User: How can a small protein grip a site that mixes oily side chains with exposed backbone and charges of both signs? The target is a bacterial DUF5680 domain-containing protein, and the binder is a 68-residue minibinder.

Target: MSEITKEFIQFLIRAKQNTYAGDGEESEPSRPCSKDLHYQEGEFLYIDTYLGSFDFIGEEAVWKNGRPIWGMNYYGRMLVDDIPEGFIKCLKEALKNVPASAPYRGPETFKYGSFEYYCEWKGNVECFEGNEKILFEGKIIYKLSFHGGTLK

Starting binder: MLSEEEKEARKKLKRFIEFREGVEDLSDLSDEQIKKAIKSGFIREAVKRFLGIDLTEEEVFELVKELQ

Co-folded model of the target and the binder:
């Protein structure tokens, strides 16, 4: 039977909302200069670890009873040096609205002032790929690609 | 008195730190979080890039406190 259950999806959404959308718990770096965030609830452990700054690469992974069961890699780029005020709020609010049917990044669309968030994907929670981008005043200022799925 | 050019560079630096640390406002970071963030070296590199100066970790900490 698939490890992908309704309980897993609900946990993943809460983990994302409690880590990068909020003031999630930070762990010690797992790699030189990494930033690590974690969330644990019952049998499930979620860790998000990433490297870099304007260009960054990272991984979210979930363990159930110590066994890795799911993961997502991502690579993102801030395309401007002058980050517009409100950008972080836009991104965090979009990611808080992560859909249960596609629990990867944010919703297909989300608007916040002069910002427009977009996300698209192929596949399903067991094997997927996609990308997100944010426009400011109609121009792309940020983009990220992602992929992942179940670990057997 | 800060020049307009330096004021603009400081704004860019503040938003970079907010982006790197995932906070909506730099003032949301505690002293402990700032010290931890500085250890990666990315903020020091951003100071060089935006302000053209090479600061020690202690000096970067004081600068971040000023930006809050």
């Amino acid at each position: 039977m698939s490890e992908i259950t309704k309980e897993f999806i609900q946990f993943l959404i809460r983990a994302k909302q409690n880590t990068y959308a909020g003031d999630g718990e930070e762990s010690e770096p797992s790699r030189p200069c990494s930033k690590d965030l974690h969330y644990q609830e019952g049998e499930f452990l979620y860790i998000d670890t990433y490297l870099g700054s304007f260009d960054f690469i990272g991984e979210e992974a979930v363990w159930k009873n110590g066994r890795p069961i799911w993961g997502m890699n991502y690579y993102g780029r801030m395309l401007v040096d002058d980050i517009p005020e409100g950008f972080i709020k836009c991104l965090k609010e979009a990611l808080k609205n992560v859909p249960a049917s596609a629990p990867y990044r944010g919703p297909e669309t989300f608007k916040y002032g002069s910002f427009e968030y977009y996300c698209e994907w192929k596949g399903n929670v067991e094997c997927f790929e996609g990308n997100e981008k944010i426009l400011f005043e109609g121009k792309i200022i940020y983009k990220l690609s992602f992929h992942g799925g179940t670990l057997k | 008195m800060l020049s307009e050019e330096e004021k603009e560079a400081r704004k860019k630096l503040k938003r970079f730190i907010e982006f790197r640390e995932g906070v909506e406002d730099l003032s949301d970071l505690s002293d402990e979080q700032i010290k931890k963030a500085i250890k990666s070296g990315f903020i020091r590199e951003a100071v060089k890039r935006f302000l053209g100066i090479d600061l020690t970790e202690e000096e970067v900490f004081e600068l971040v406190k000023e930006l809050q």

Reply: It has to cover nonpolar surface while finding partners for the polar groups it buries. All structures and outcomes here are computed, with no experimental confirmation. Each trial makes replacements in the parent sequence, the best binder so far.

User: Does R20->E/E21->L/F42->E bring stronger binding than the start?

Reply: No, predicted binding weakens sharply, leaving no reliable placement. In the parent, R20 hydrogen-bonds to target Y50 and G52, E21 pairs with target K35, and F42 covers target G52 and S53. Changing all three may disturb too much of one patch.

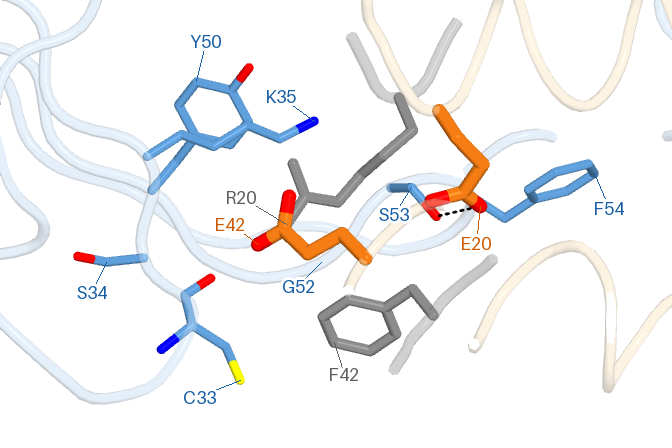
R20->E and F42->E near target K35, Y50, G52 and S53, with old side chains gray, new ones orange and target residues blue. Each close-up shows one of several predicted models, with close polar atoms joined by dashes; the description keeps to bonds found in a majority of the models.

User: Does G22->W/F42->S tighten or loosen the modelled complex?

Reply: It loosens it, and the binder docks differently. G22's backbone bond to target K92 and F42's packing give way to hydrogen bonds from W22 to target G138 and from S42 to target E116. Tryptophan may not fit the original arrangement.

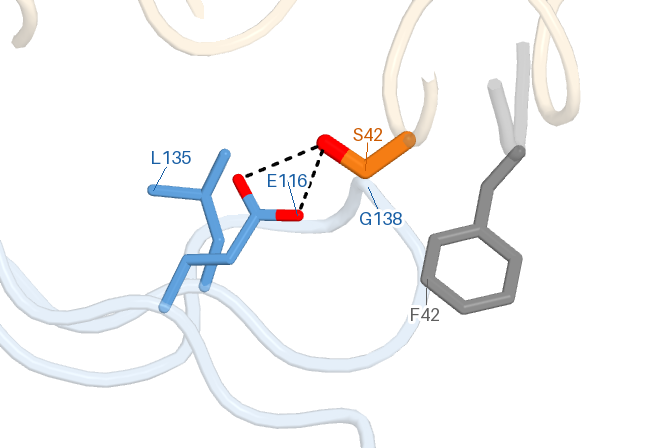
F42->S near target E116, L135 and G138, with the old binder laid onto the new pose.

User: Tell me what G22->V/R49->V does to affinity.

Reply: It lowers predicted affinity greatly, and docking becomes uncertain. Branched valine may restrict the binder's loop at 22, and at 49 may be too short to reach target F54 as arginine does.

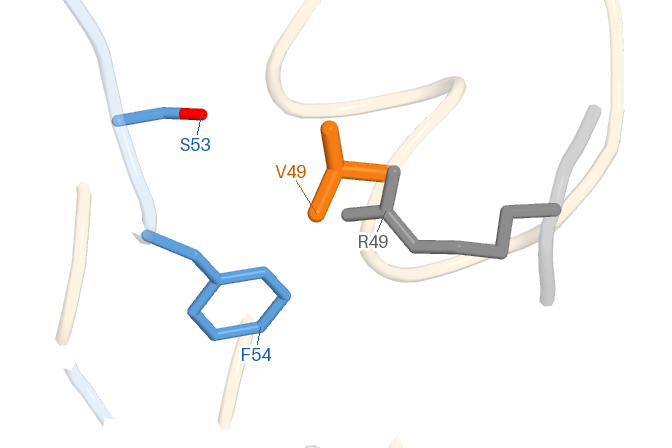
R49->V near target S53 and F54, laid onto the earlier pose.

User: Does F42->E/E62->D weaken or strengthen the association?

Reply: Neither, in the prediction. E42 only grazes target S53, position 62 stays off the interface, and binder R15 swaps target D82 for E85. The ring at 42 appears dispensable.

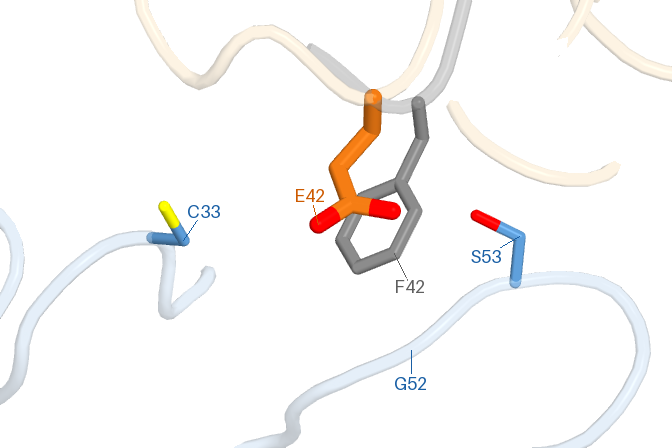
F42->E near target C33, G52 and S53.

User: Is E21->F/E24->P expected to keep, gain or lose binding?

Reply: It is likely to keep it. Salt bridges to target K35 and K89 disappear, but F21 and P24 lie against those same lysines, and the backbone bond to K35 survives. Nonpolar contact may compensate, as may removing a negative charge near target E93.

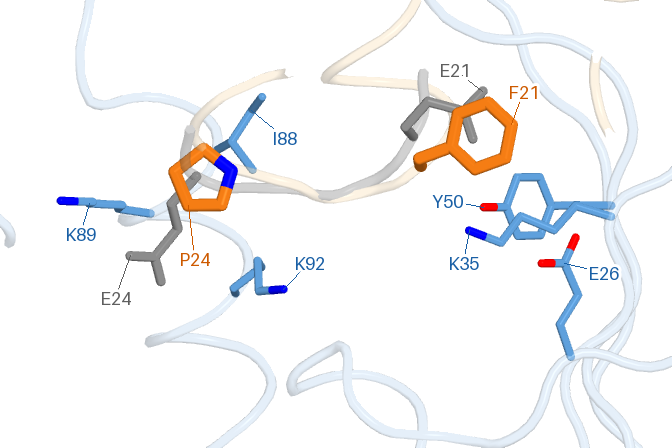
E21->F and E24->P near target K35, K89 and K92.

User: Does E8->K/G22->Y bind more strongly than the parent sequence?

Reply: No, predicted binding is far weaker, without a dependable pose. K8 should relieve E8's repulsion from target D82, so suspicion falls on losing the loop glycine, although neither replacement is tested alone.

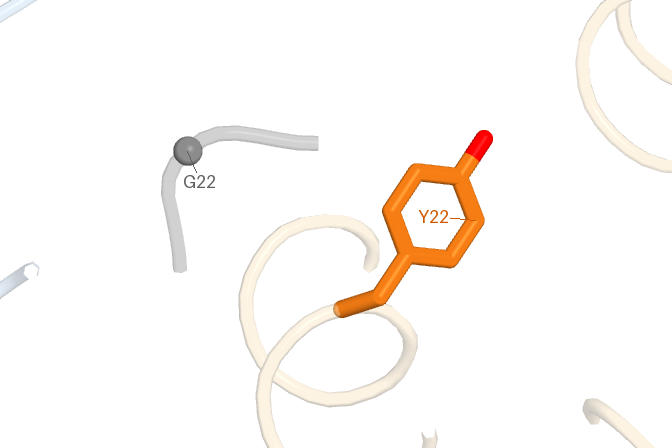
G22->Y laid onto the earlier pose, with no target residue close enough to draw.

User: Does R15->Q/E24->K tighten or loosen the modelled complex?

Reply: It loosens it greatly, and no clear docking emerges. Glutamine cannot reproduce R15's salt bridge to target D82 and may miss its bond to the target's I83 backbone. K24 would put a positive charge beside target K89, formerly E24's partner.

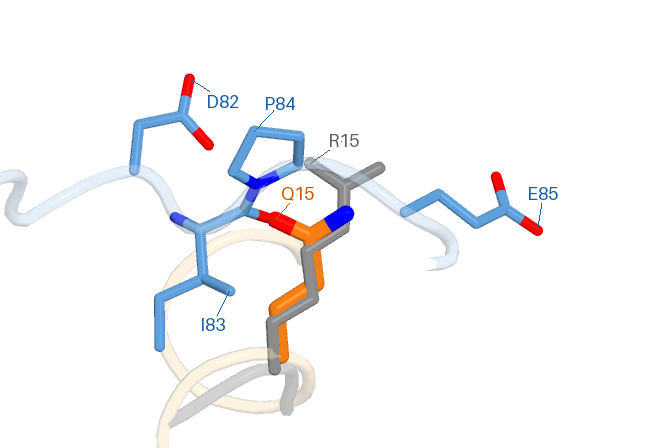
R15->Q near target D82, I83 and E85, laid onto the earlier pose.

User: What does F19->Y/F42->G do to affinity?

Reply: Predicted affinity is about unchanged. Like F19, Y19 nestles against target M78, I83 and F87, and it adds hydrogen bonds to the target backbone at S53 and F54. G42 gives up its contacts, so a gain and a loss could be cancelling.

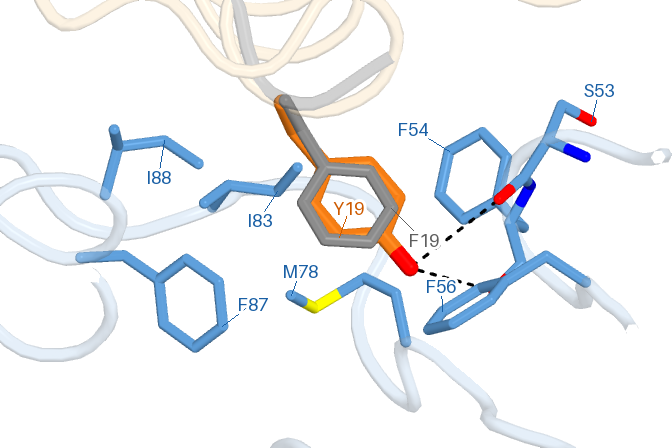
F19->Y among target S53, F54, M78, I83 and F87.

User: Does K12->F/R20->Q/E21->M weaken or strengthen the association?

Reply: It weakens it severely in the model, which cannot settle on a pose. The parent's K12 touches target D82, R20 bonds to target G52, and E21 pairs with target K35. Trading those three charges for neutral groups may remove too much polar complementarity.

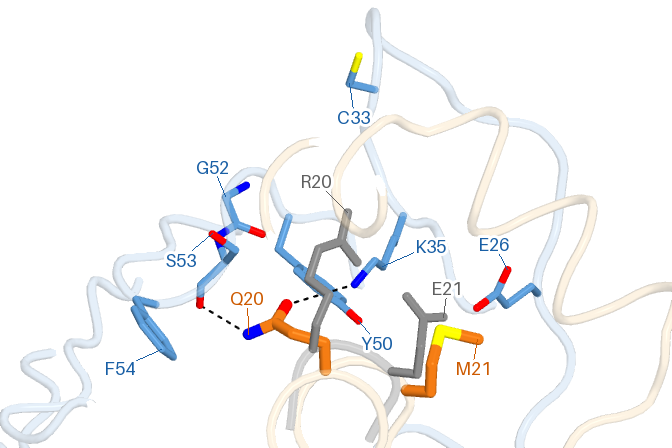
R20->Q and E21->M near target K35, Y50, G52 and S53.

User: Should F19->Y/F50->Y keep, gain or lose binding?

Reply: It is likely to gain, and becomes the parent sequence. Y19 again combines pocket packing with bonds to the target's S53 and F54 backbone. Binder position 50 trades contact with target F54 for a hydrogen bond to the target's D81 backbone. Both hydroxyls plausibly help, but their shares are unresolved.

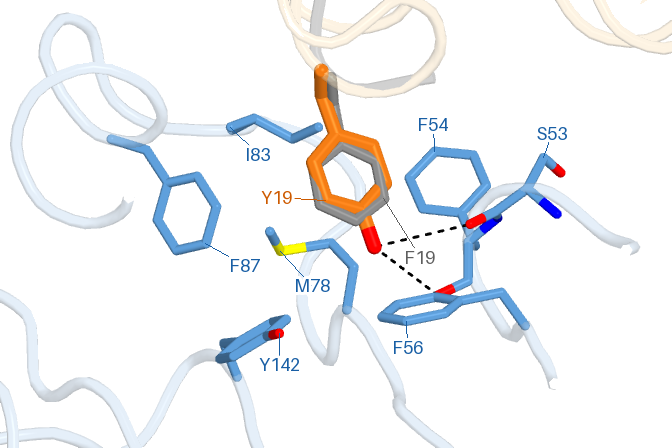
F19->Y among target S53, F54, M78, F87 and Y142.

User: Does R15->N/Y19->V bring stronger binding than this parent?

Reply: No, predicted binding collapses and the placement is unreliable. Asparagine lacks R15's reach and charge toward target D82. Valine probably underfills the pocket at target M78, I83 and F87, and has no hydroxyl.

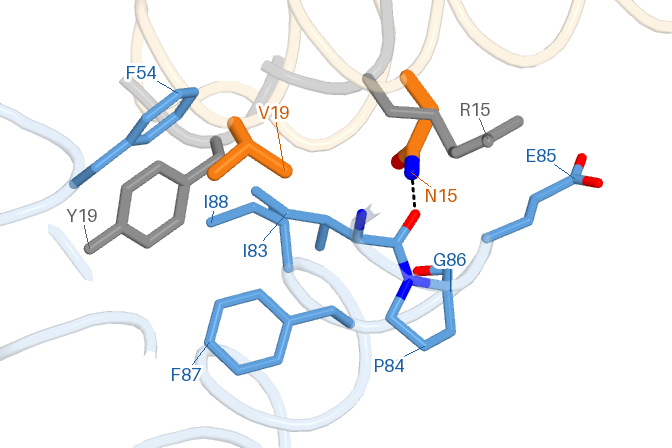
R15->N and Y19->V near target F54, I83, E85 and F87.

User: Does E21->R/E24->Q tighten or loosen the modelled complex?

Reply: It loosens it drastically, with no trustworthy pose. R21 would face target K35 with like charge where E21 forms a salt bridge, and Q24 removes an acid beside target K89. Since losing both acids is tolerated in an earlier trial, repulsion is a plausible cause.

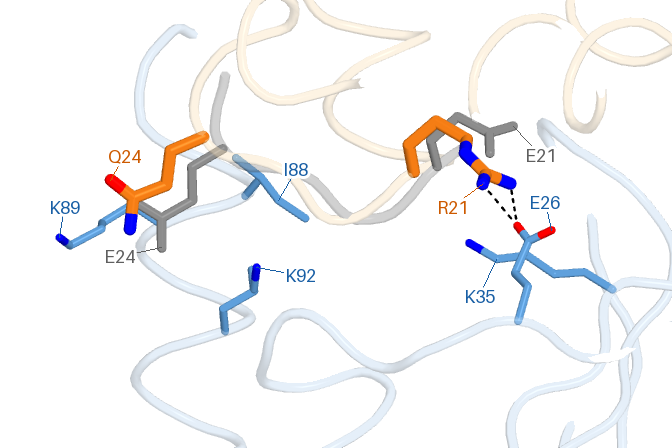
E21->R and E24->Q near target K35, K89 and K92.

User: Tell me what Y19->L/E24->L/F42->K does to affinity.

Reply: It lowers predicted affinity steeply, leaving the docking unresolved. Leucine lacks Y19's ring and hydroxyl, while the other replacements alter contacts with target K89, G52 and S53. Positions 24 and 42 tolerate some change, making 19 the main suspect.

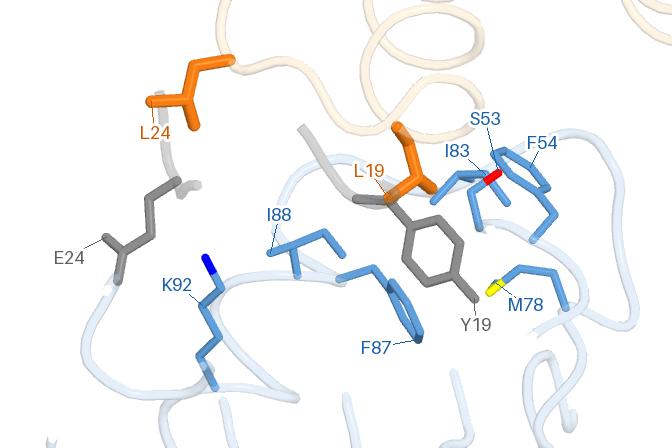
Y19->L and E24->L near target F54, M78, F87 and K92.

User: Does L51->F weaken or strengthen the association?

Reply: It strengthens the predicted association and is carried forward. Neither residue at 51, in the binder's third helix, makes lasting contact with the target. Binder R15 gains a salt bridge to target E85, but the contacts don't show why.

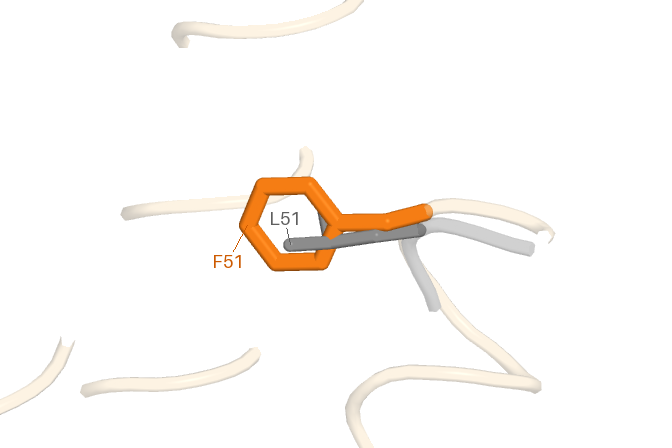
L51->F, with no target residue close enough to draw.

User: Is F16->L/R20->Q expected to keep, gain or lose binding?

Reply: It is likely to gain, giving the next parent sequence. L16 keeps F16's contact with target F54 but leaves S53. Q20 hydrogen-bonds to target S53, replacing R20's bonds to target Y50 and G52. Elsewhere, binder Q33 bonds to target E26 and binder R49 pairs with target D81, so the smaller side chains may allow better seating. Evidently Q20 is acceptable, despite the earlier loss alongside F12 and M21.

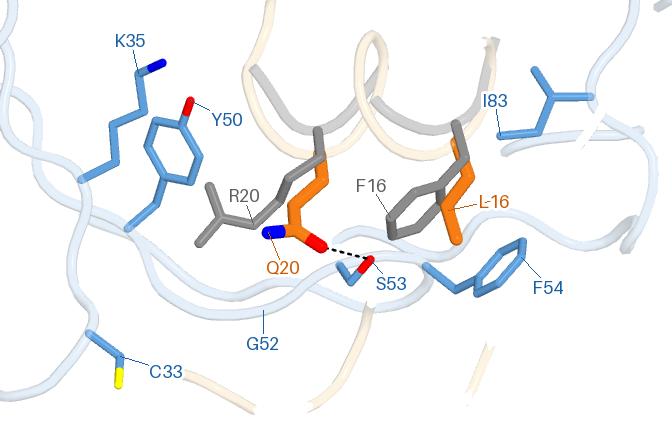
F16->L and R20->Q near target G52, S53, F54 and I83.

User: Does L16->F/G22->N/F42->E bind more strongly than that?

Reply: No, predicted binding is far weaker. F16 still touches target F54, N22 reaches target Y20, I88 and K92, and E42 adds hydrogen bonds to target S53. However, binder Y19 loses its hold on target F54, and binder R15 stops resting against target I83. The new contacts may come at the expense of central ones.

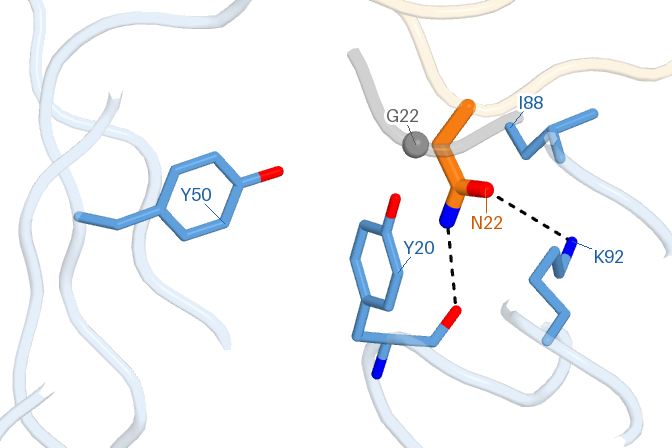
G22->N near target Y20, I88 and K92.

User: Does Y19->K tighten or loosen the modelled complex?

Reply: It loosens it greatly, and no convincing pose remains. Y19 sits among target F54, F56, M78, I83, F87 and Y142. Lysine removes the ring and would bury a charge in this largely nonpolar pocket. As a lone replacement, it shows that this position matters.

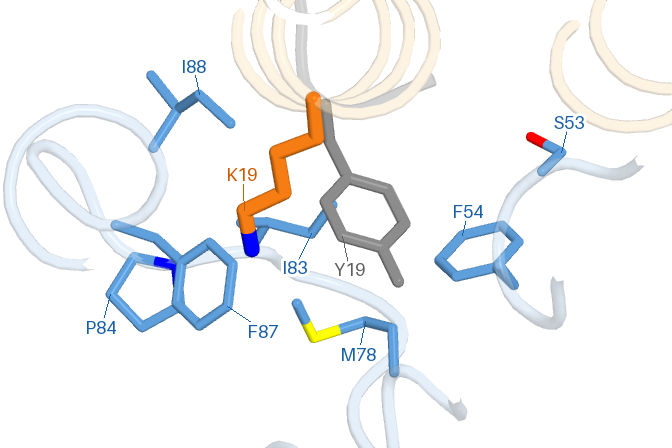
Y19->K near target F54, M78, I83 and F87, laid onto the earlier pose.

User: What does S3->T/R44->Q/R49->K do to affinity?

Reply: It raises predicted affinity, and all three enter the parent sequence. K49 keeps R49's salt bridge to target D81 and also lies against target F54 and D81. Positions 3 and 44 stay off the interface, so K49 is the likeliest contributor, though it is not isolated.

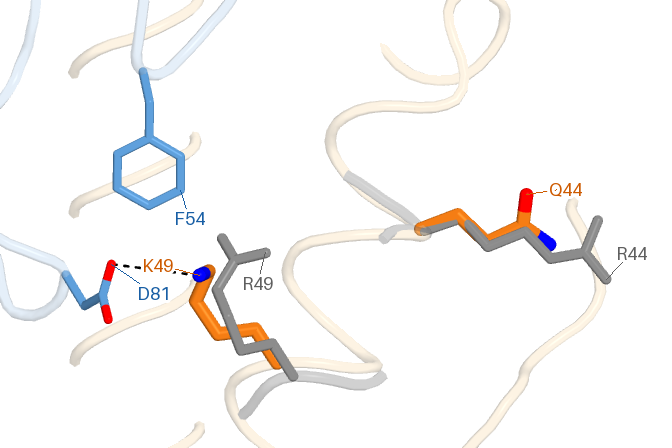
R44->Q and R49->K, shown with target F54 and D81.

User: In this parent, does Y19->K weaken or strengthen the association?

Reply: It again weakens it severely in the prediction, with no assured placement. Lysine presumably cannot replace tyrosine's pocket packing or its bond to the target's F54 backbone.

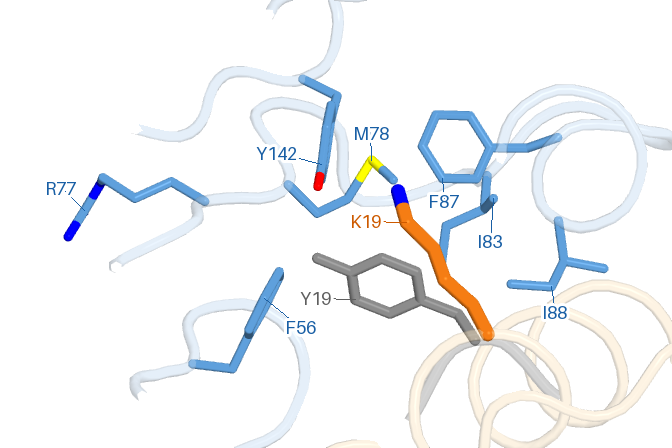
Y19->K near target F56, M78, F87 and Y142, laid onto the earlier pose.

User: Which design is best overall, and what does this target want?

Reply: The best carries S3->T/F16->L/F19->Y/R20->Q/R44->Q/R49->K/F50->Y/L51->F and is predicted to bind far better than the start.

Final binder: MLTEEEKEARKKLKRLIEYQEGVEDLSDLSDEQIKKAIKSGFIQEAVKKYFGIDLTEEEVFELVKELQ

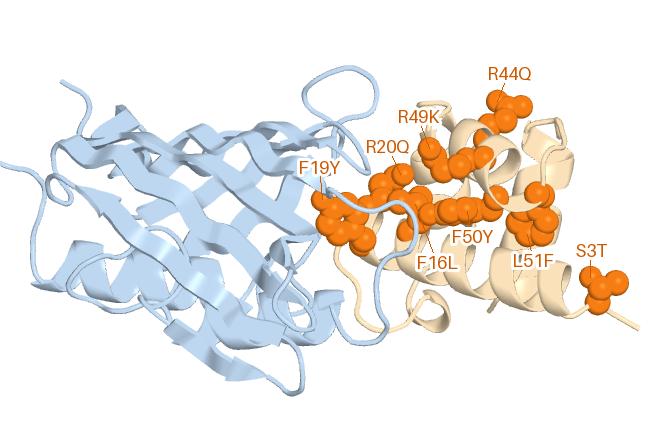
The final complex, with the target pale blue, the binder pale orange and side chains differing from the start as orange spheres.

The predictions favor an aromatic ring at binder position 19, filling the pocket around target M78, I83 and F87, with tyrosine also bonding to the F54 backbone. Beside it, they favor L16 against target F54 and Q20 bonding to target S53. The target's acidic loop suits positive side chains, R15 at D82 and K49 at D81, with binder Y50 bonding to the D81 backbone. F51 helps without direct contact, while position 42 is comparatively forgiving.

The predictions argue against lysine at 19. From combined replacements only, they also disfavor aliphatic residues at 19, neutral amides at 15, positive charges at 21 or 24 facing the target's lysines, and every substitute tried for the loop's G22.